The target is an anti-sigma factor antagonist from Streptomyces, and the binder is a nanobody.

Target sequence: MPERLLITRTTTDDGVCLVTVAGEIDLDGSVRFREVLLSCLRTGQGAVADLAGVTFMDSSGINALITAHQAAEAGGVWLRLAAPQQAVRRVLELVGVDALIPSYPSVAEALAA

Starting nanobody: EVQLVESGGGLVQPGGSLRLSCAASGRTSSIYAMGWFRQAPGQEREFVALIGWDSGKTDYSDSAKGRFTISRDNAKNTVYLQMNSLKPEDTGVYFCAADSEDNEDGAYWGQGTQVTVSS

Here is the predicted structure of the unmutated complex.
């Protein structure tokens, strides 16, 4: 179990699923991260992944985001990222995920987009 | 299903201390992590601290490091947040969360406890 990761989920008044993530997304954490993201995409009109609390993300976390993006496209819903910390944002930019999944400085901006 | 009840909030002066508690009940055997979040009026809920259920390993936000300590009492299924050197910026509702393998929709939340640091 990913004891260095805590993932919460809420639904906004507009029906958007907000996934809030805290801690480290490594191999173990990526399984849970993917699970909650996919569940969120099945039940919402769109999803925001709030990454403000993410202190570490490796390639397994990146793969989870790509999988969620593909599921969002297949389901006809959108996925947006919010508030990645500098280190995570650099990795997202380096691998090109920022061109694939829109990223915003805050949850409020991601919800308003 | 897991129920979480927070307590220990209140009004303190800057520089003071508070200790928050979060008691877990229900299907607690599937919990693998617990943590604290906070929300100031007009702001988004933000991460404060987390603790691994079995390992006891902790992680903190930058704003909490050095001032706040999360801990767990295994016998009571309870986590604590010791908050020292409190600042007006720490004012908000503090929510407990517990992540569990039996809930695909993410962590369970408590109802929150108010912390007010007067300026």
């Amino acid at each position: 179990m990913p004891e260095r990761l805590l993932i919460t989920r809420t639904t906004t008044d507009d029906g958007v699923c907000l996934v809030t993530v805290a801690g480290e997304i490594d191999l173990d954490g990526s399984v849970r991260f993917r699970e909650v993201l996919l569940s969120c995409l099945r039940t919402g009109q769109g999803a925001v992944a709030d990454l403000a609390g993410v202190t570490f993300m490796d390639s397994s976390g990146i793969n989870a985001l790509i999988t969620a993006h593909q599921a969002a496209e297949a389901g006809g819903v959108w996925l947006r990222l919010a508030a990645p910390q500098q280190a995570v944002r650099r990795v997202l930019e380096l691998v090109g995920v920022d061109a694939l999944i829109p990223s915003y400085p805050s949850v409020a901006e991601a919800l308003a987009a | 299903e897991v129920q979480l009840v927070e307590s220990g909030g209140g009004l303190v002066q800057p520089g003071g201390s508070l200790r928050l508690s979060c008691a877990a009940s229900g299907r607690t055997s599937s919990i693998y992590a617990m943590g604290w979040f906070r929300q100031a009026p007009g702001q988004e809920r933000e991460f404060v601290a987390l603790i691994g259920w079995d390992s006891g390993k902790t992680d903190y936000s930058d704003s909490a490091k050095g001032r706040f300590t999360i801990s767990r009492d295994n016998a009571k299924n309870t986590v604590y947040l010791q908050m020292n050197s409190l600042k007006p910026e720490d004012t908000g509702v503090y929510f407990c969360a517990a992540d569990s393998e039996d809930n695909e929709d993410g962590a369970y939340w408590g109802q929150g406890t108010q912390v007010t640091v007067s300026s």

Every structure described here is a computed model, and designs are called better or worse on predicted interface scores, not on measured affinities.

The first edit to the starting design, which served as the first reference, was p.Gly106Asp in CDR3 (residues are numbered sequentially along each chain). Predicted affinity was essentially unchanged, so the reference stayed as it was. Gly106 had no side chain to offer and only came near the target's Ile7, Arg32 and Val36. The new Asp106 formed a hydrogen bond to the target's Thr8. Elsewhere, the model lost a hydrogen bond from the binder's Glu44 to the backbone of Ala108, and backbone hydrogen bonds from the binder's Asp54 to Glu3 and from its Ser100 to Arg32. Those losses may have offset the new polar contact.

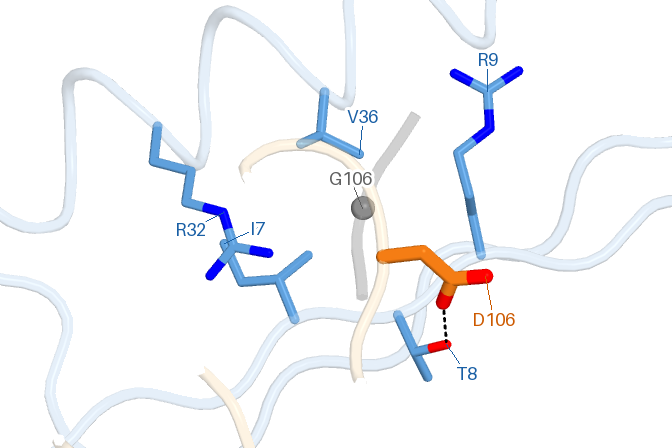
Close-up of p.Gly106Asp, with the old side chain in gray, the new one in orange and the target's Ile7, Thr8, Arg9, Arg32 and Val36 in blue. Only one of the repeated predictions is pictured each time, with dashes for its possible hydrogen bonds; the text goes by what most predictions agree on, which may be fewer bonds.

The next design carried p.Asp99His, also in CDR3, and was a far poorer predicted binder than the reference, so Asp99 was kept. In the reference, the Asp99 side chain made a hydrogen bond to the backbone of the target's Ile7 and a salt bridge with its Arg32. With His99, the model no longer placed the nanobody on the target with any confidence, so no new contacts can be read. Histidine is bulkier than aspartate and lacks its negative charge, so it probably could not stand in for it beside Arg32.

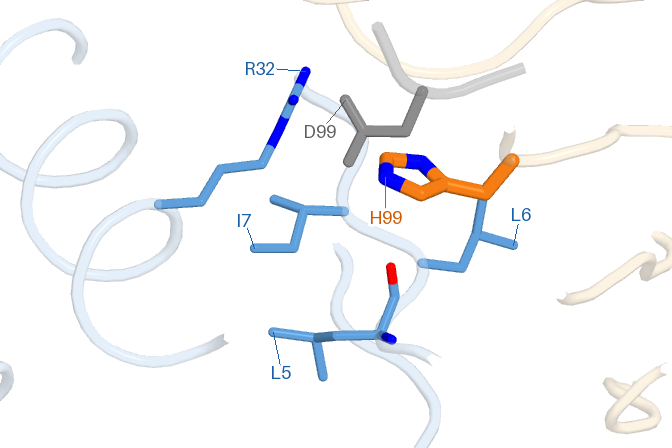
Close-up of p.Asp99His with the target's Leu5, Leu6, Ile7 and Arg32.

p.Ser100Gly, one position further along CDR3, left predicted affinity about level with the reference, and the edit was not carried forward. Ser100 had contributed a hydrogen bond from its backbone, not its side chain, to the target's Arg32. Gly100 sat near Arg32 without making that bond. The model also lost the backbone hydrogen bond from the binder's Asp54 to Glu3, and the binder's Glu104 moved away from the target's Glu35, giving up both packing and an unfavorable closeness of like charges. Since the serine side chain had no listed contact of its own, its removal would be expected to matter little.

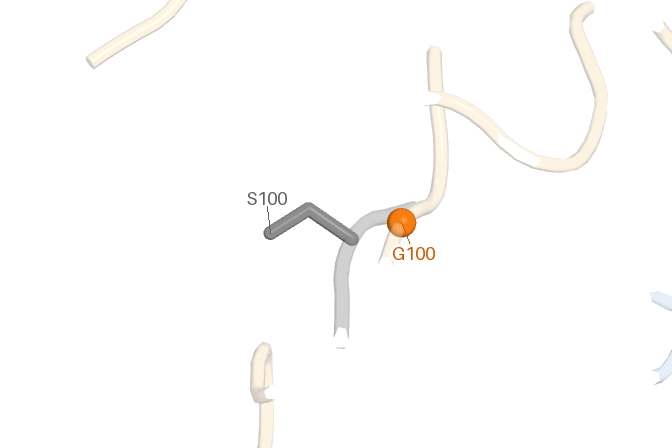
Close-up of p.Ser100Gly, where no target residue lies close enough to be drawn.

In CDR2, p.Gly52Tyr made a far poorer predicted binder, and the reference kept its glycine. Gly52 lay close to the target's Glu3 but did little there beyond taking up almost no room. Tyr52 left the model without a dependable placement on the target. A likely reason is size: a large aromatic ring had to fit where there had been no side chain at all.

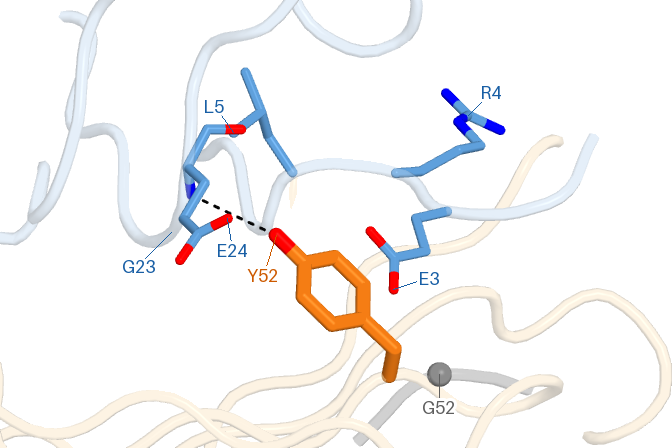
Close-up of p.Gly52Tyr with the target's Glu3, Arg4, Leu5, Gly23 and Glu24.

With p.Asp54Glu, also in CDR2, predicted affinity neither rose nor fell appreciably, and Asp54 stayed. The Asp54 backbone had bonded to the target's Glu3, while its acidic side chain sat unfavorably near that same acidic residue. Glu54 lost the backbone hydrogen bond and kept the like-charge proximity; a hydrogen bond from the binder's Glu44 to the backbone of Ala108 also disappeared. The edit lengthened the side chain but preserved its negative charge, so it did nothing to relieve the probable repulsion.

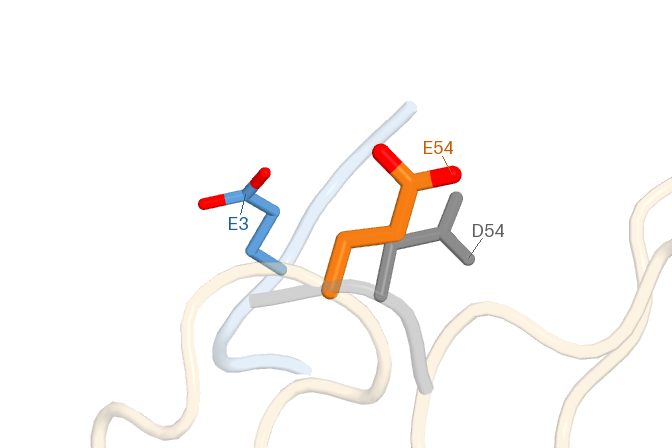
Close-up of p.Asp54Glu with the target's Glu3.

The edit p.Gly35Ser, at the end of CDR1, caused a large fall in predicted affinity and was dropped. Gly35 approached the target's Leu6 without making a substantial contact. Once serine took its place, no reliable pose was obtained. Serine is small, but it is larger and more polar than glycine, and either property may be unwelcome beside a leucine.

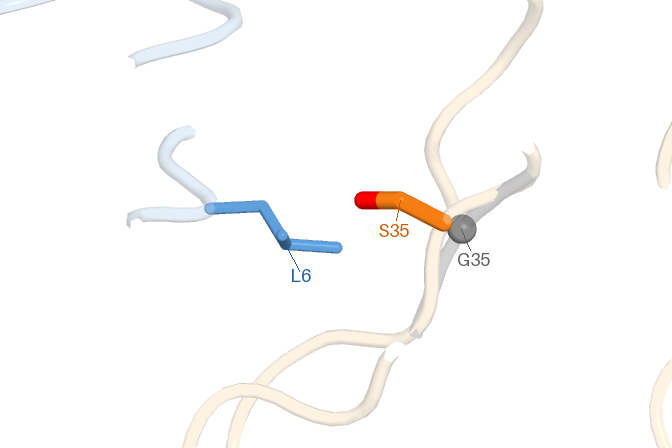
Close-up of p.Gly35Ser near the target's Leu6, with the variant laid onto the earlier design's pose.

p.Glu104Asp in CDR3 produced a design on a par with the reference, which remained in place. Glu104 had packed against the target's Glu35, despite their matching charges, and formed a salt bridge with its Arg42. Asp104 kept only the closeness to Glu35. The shorter side chain probably could not maintain the bridge to Arg42, yet the prediction hardly responded, which suggests that this bridge contributed little to the predicted ranking.

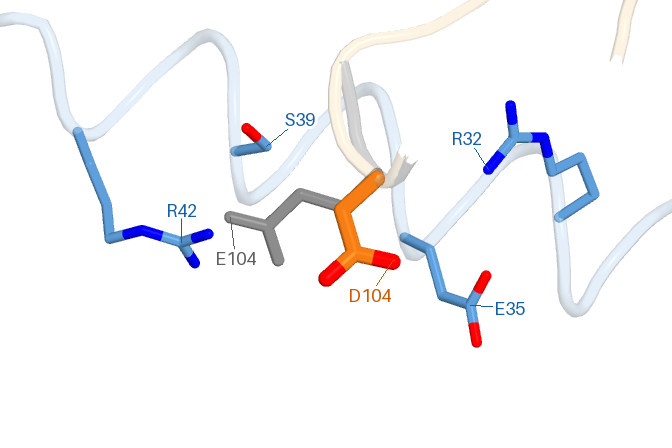
Close-up of p.Glu104Asp with the target's Arg32, Glu35, Ser39 and Arg42.

A second edit at position 99, p.Asp99Pro, was a far poorer predicted binder, and the reference again kept Asp99. The aspartate's side-chain hydrogen bond to the Ile7 backbone and its salt bridge with Arg32 were both at stake. Proline gave no trustworthy pose. Its side chain is nonpolar and uncharged, so it could replace neither interaction.

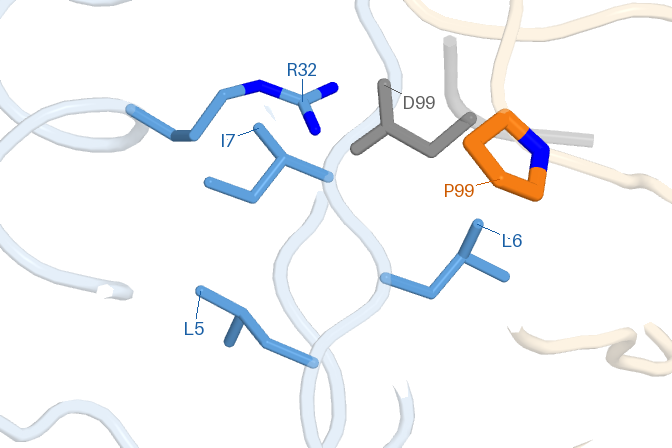
Close-up of p.Asp99Pro with the target's Leu5, Leu6, Ile7 and Arg32.

At the same position, p.Asp99Asn was a far better predicted binder than the reference, and Asn99 was carried forward. The asparagine gave up the salt bridge with Arg32 but kept the side-chain hydrogen bond to the Ile7 backbone, and it packed against the target's Leu6. Around it, the binder's Ala33 now packed on Glu3, its Leu50 on Leu5, and the Trp53 backbone bonded to Glu3. In exchange, the binder lost the Tyr32 and Ser100 hydrogen bonds to Arg32 and the packing of Ala97 on Leu6. One plausible reason for the gain is that asparagine, close to aspartate in size, keeps the polar contact without placing a negative charge against leucine.

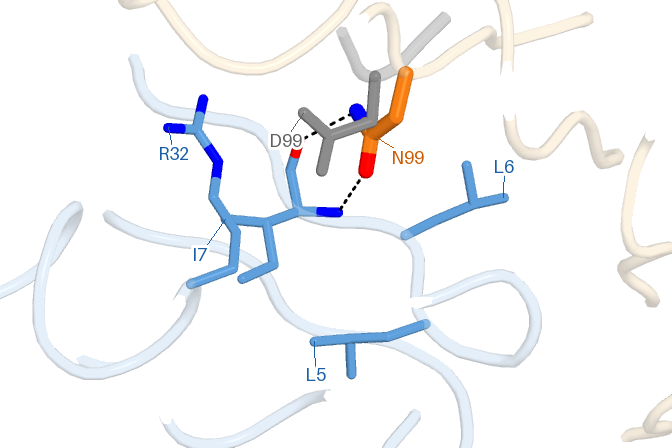
Close-up of p.Asp99Asn with the target's Leu5, Leu6, Ile7 and Arg32.

Tested on the Asn99 design, p.Gly52Phe in CDR2 was a much poorer predicted binder, and Gly52 was retained. The glycine still lay near the target's Glu3 with little direct contact. Phe52 left the model with no convincing placement. As with tyrosine here, bulk is the likeliest obstacle, and phenylalanine lacks the hydroxyl group, so that group alone cannot be blamed.

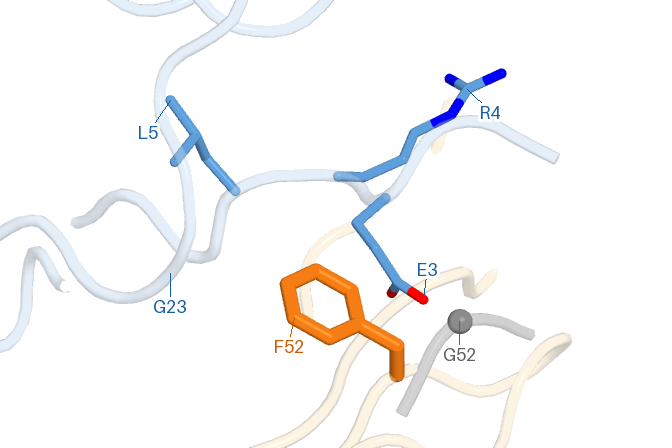
Close-up of p.Gly52Phe with the target's Glu3, Arg4, Leu5 and Gly23.

p.Gly35Asp, back in CDR1, sharply decreased predicted affinity, leaving the reference unchanged. Gly35 again did no more than come near the target's Leu6. The aspartate variant had no pose worth interpreting. It adds both size and a negative charge near a nonpolar residue, which fits the earlier result with the smaller, neutral serine: this position seems to tolerate little beyond glycine.

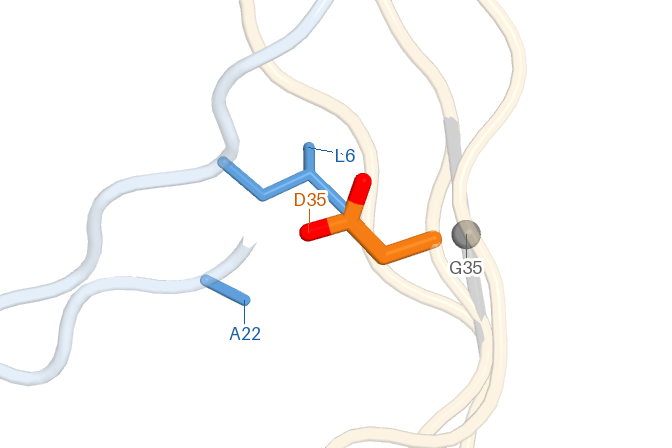
Close-up of p.Gly35Asp with the target's Leu6 and Ala22, with the variant laid onto the earlier design's pose.

Also in CDR1, p.Ala33Trp was a far poorer predicted binder, so Ala33 remained. The small alanine packed against the target's Glu3. Trp33 yielded no credible pose, and its much larger side chain probably did not fit the space that alanine had occupied.

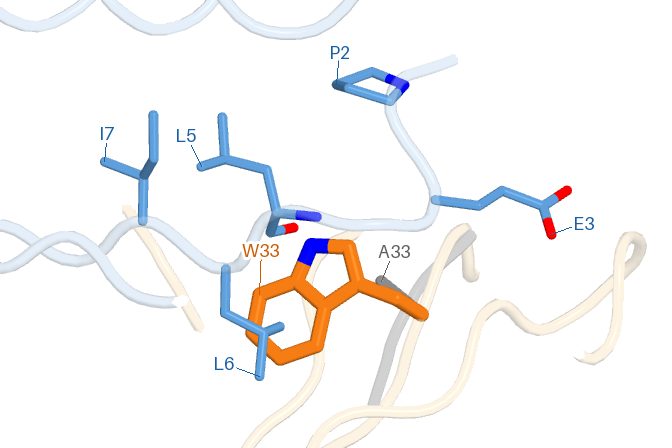
Close-up of p.Ala33Trp with the target's Pro2, Glu3, Leu5, Leu6 and Ile7, with the variant laid onto the earlier design's pose.

p.Gly106Asp was then repeated in CDR3, this time alongside Asn99, and the result was a better predicted binder that became the reference. Gly106 had merely neared Ile7, Thr8, Arg9 and Arg32 of the target. Asp106 packed on Arg9, and its side chain bonded to the Arg9 backbone. The binder's Tyr32 regained its hydrogen bond to Arg32, while Asn103 lost a backbone hydrogen bond to the same residue. A negative side chain suits a neighborhood containing two arginines. The same edit had made no clear difference beside Asp99, so its benefit appears to depend on its surroundings.

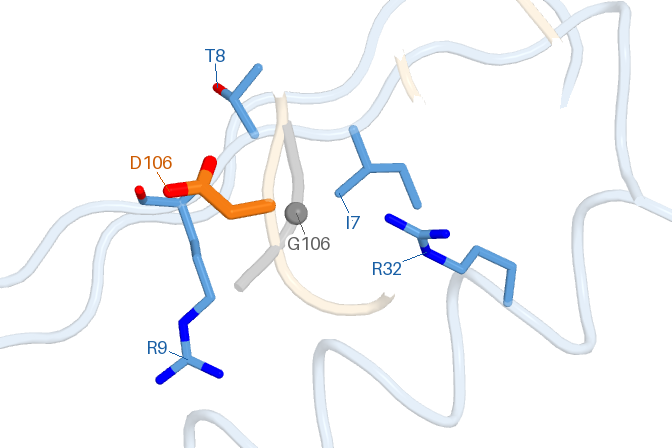
Close-up of p.Gly106Asp in the Asn99 design with the target's Ile7, Thr8, Arg9 and Arg32.

With p.Gly52Gln, predicted affinity fell steeply, and the edit was not kept. Where Gly52 had only skirted Glu3, Gln52 packed on it and made a side-chain hydrogen bond to the Arg4 backbone. Yet the whole pose shifted. The binder's Tyr32 exchanged its packing on Met1 and Pro2 for packing on Arg4, Ala33 lost its contact with Glu3, and Phe37 gained packing on Thr8 and Thr20. The new local contacts evidently did not compensate, perhaps because even this flexible side chain needed room that glycine had left free.

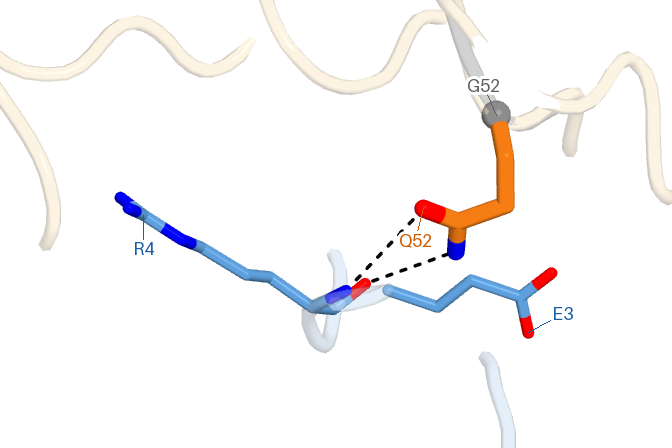
Close-up of p.Gly52Gln with the target's Glu3 and Arg4, with the old binder laid onto the new pose.

p.Ile51Tyr, the neighboring CDR2 edit, had no appreciable effect on predicted affinity, and Ile51 stayed. Both the isoleucine and the tyrosine remained at the margin of the target's Glu3. The one listed gain was elsewhere, a backbone hydrogen bond from the binder's Asn103 to Arg32. A side chain with so little contact before and after would be expected to have little influence.

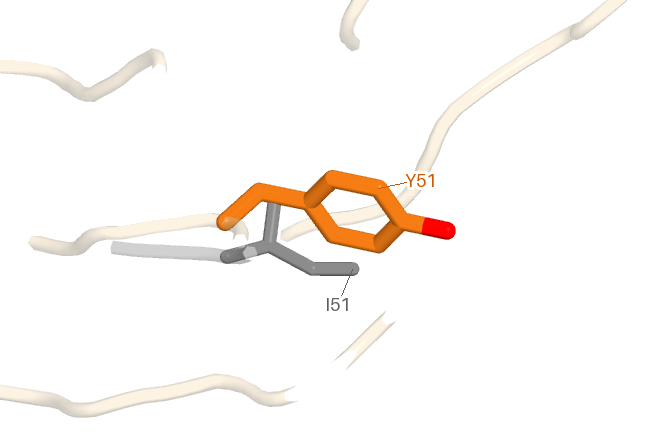
Close-up of p.Ile51Tyr, where no target residue lies close enough to be drawn.

The CDR1 edit p.Ala33Lys made the design a far poorer predicted binder, and alanine was kept. This happened despite a richer set of local contacts. Ala33 had packed on Glu3 and Leu6; Lys33 packed on both and on Arg4, formed a salt bridge with Glu3, and bonded to the Arg4 backbone. Meanwhile the binder's Tyr32 lost its packing on Met1 and Pro2 and its hydrogen bond to Arg32, moving onto Arg4 instead. Phe37 and Glu44 gained packing on Thr20 and Ala108. Lysine's length and its positive charge near Arg4 may have cost more than the salt bridge returned.

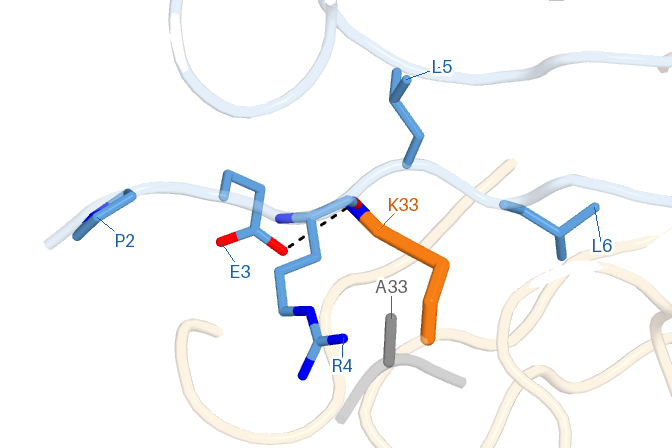
Close-up of p.Ala33Lys with the target's Pro2, Glu3, Arg4, Leu5 and Leu6.

p.Lys57Tyr, in CDR2, was a better predicted binder than the reference and was carried forward. Lys57 had packed on the target's Arg4 while setting one positive charge near another. Tyr57 kept the packing and removed the clash of charges, which is the simplest explanation for the improvement. The binder's Phe37 also gained packing on Thr8 and Thr20, and Glu44 on Leu18, while Ala33 lost its packing on Glu3 and Leu6, and Phe47 its packing on Gly53.

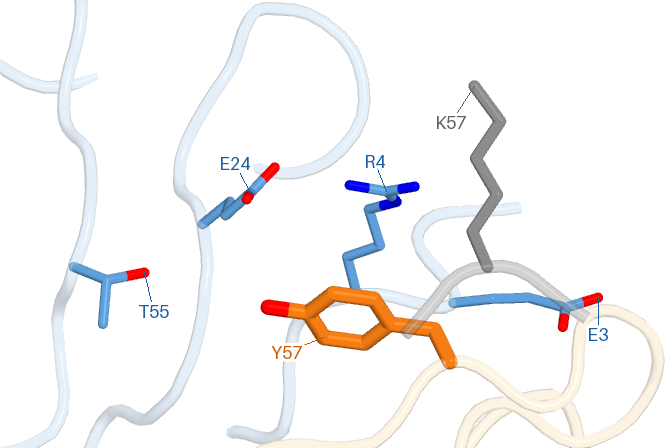
Close-up of p.Lys57Tyr with the target's Glu3, Arg4, Glu24 and Thr55.

p.Ser55His, again in CDR2, greatly decreased predicted affinity, so Ser55 was retained. Serine had bonded to the target's Glu3 through both its backbone and its side chain; His55 kept only the backbone bond. Farther away, the binder's Asn99 and Ser100 lost hydrogen bonds to Arg32, and Asp105 lost one to Ser39. New packing by Glu44 on Val107, Asp54 on Glu3 and Tyr57 on Glu24 did not make up for this. The larger histidine probably could not settle into serine's place without disturbing the rest of the interface.

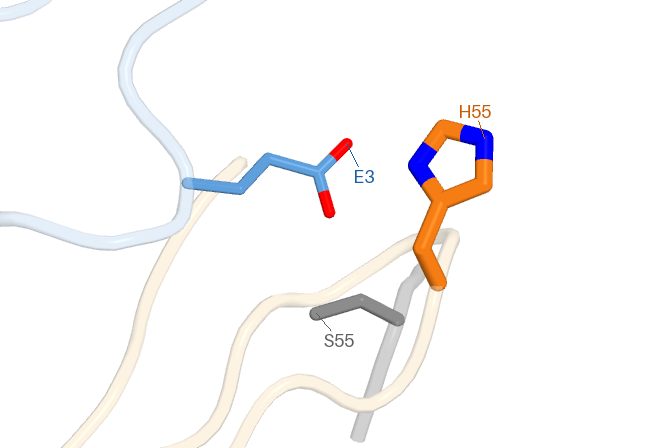
Close-up of p.Ser55His with the target's Glu3.

The best design overall was therefore the one carrying p.Asp99Asn, p.Gly106Asp and p.Lys57Tyr, a far better predicted binder than the starting nanobody, with a confidently modeled interface.

Final nanobody: EVQLVESGGGLVQPGGSLRLSCAASGRTSSIYAMGWFRQAPGQEREFVALIGWDSGYTDYSDSAKGRFTISRDNAKNTVYLQMNSLKPEDTGVYFCAANSEDNEDDAYWGQGTQVTVSS

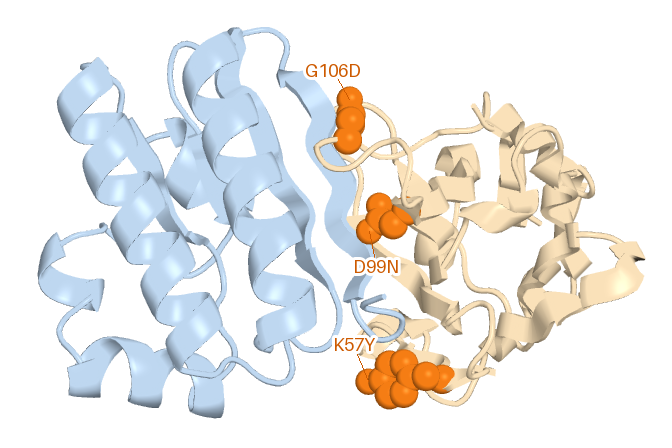
The whole final complex, with the target in pale blue, the binder in pale orange and the side chains that differ from the start as orange spheres.

For this target, the predictions favor a binder that meets the strand residues Leu6, Ile7 and Thr8 with a mostly nonpolar surface, supplied here by Phe37, Leu50, Ala107 and Trp109, and places polar groups around it. Position 99 carries much of the interface and favors a small, neutral, polar side chain: asparagine ranked far above aspartate, while histidine and proline ranked far below it. Position 106 can use an acidic side chain near Arg9 and Arg32, though the gain appeared only with Asn99 in place. At position 57, beside Arg4, a neutral aromatic residue was favored over a positively charged one.

Near the N-terminal end of the target, Tyr32 packs on Met1, Pro2 and Glu3, and Ser55 bonds to Glu3; the predictions favor keeping that serine small and polar. They also favor leaving Gly35 and Gly52 as glycine and position 33 as alanine, since every larger side chain tried at these three sites was far poorer, even when it brought new contacts. Positions 51, 54, 100 and 104 tolerated the single edits tried there without clear benefit, so they offer less evidence to build on. What the predictions disfavor most is bulk in the tight spots of CDR1 and CDR2, and new local contacts bought by disturbing the rest of the pose.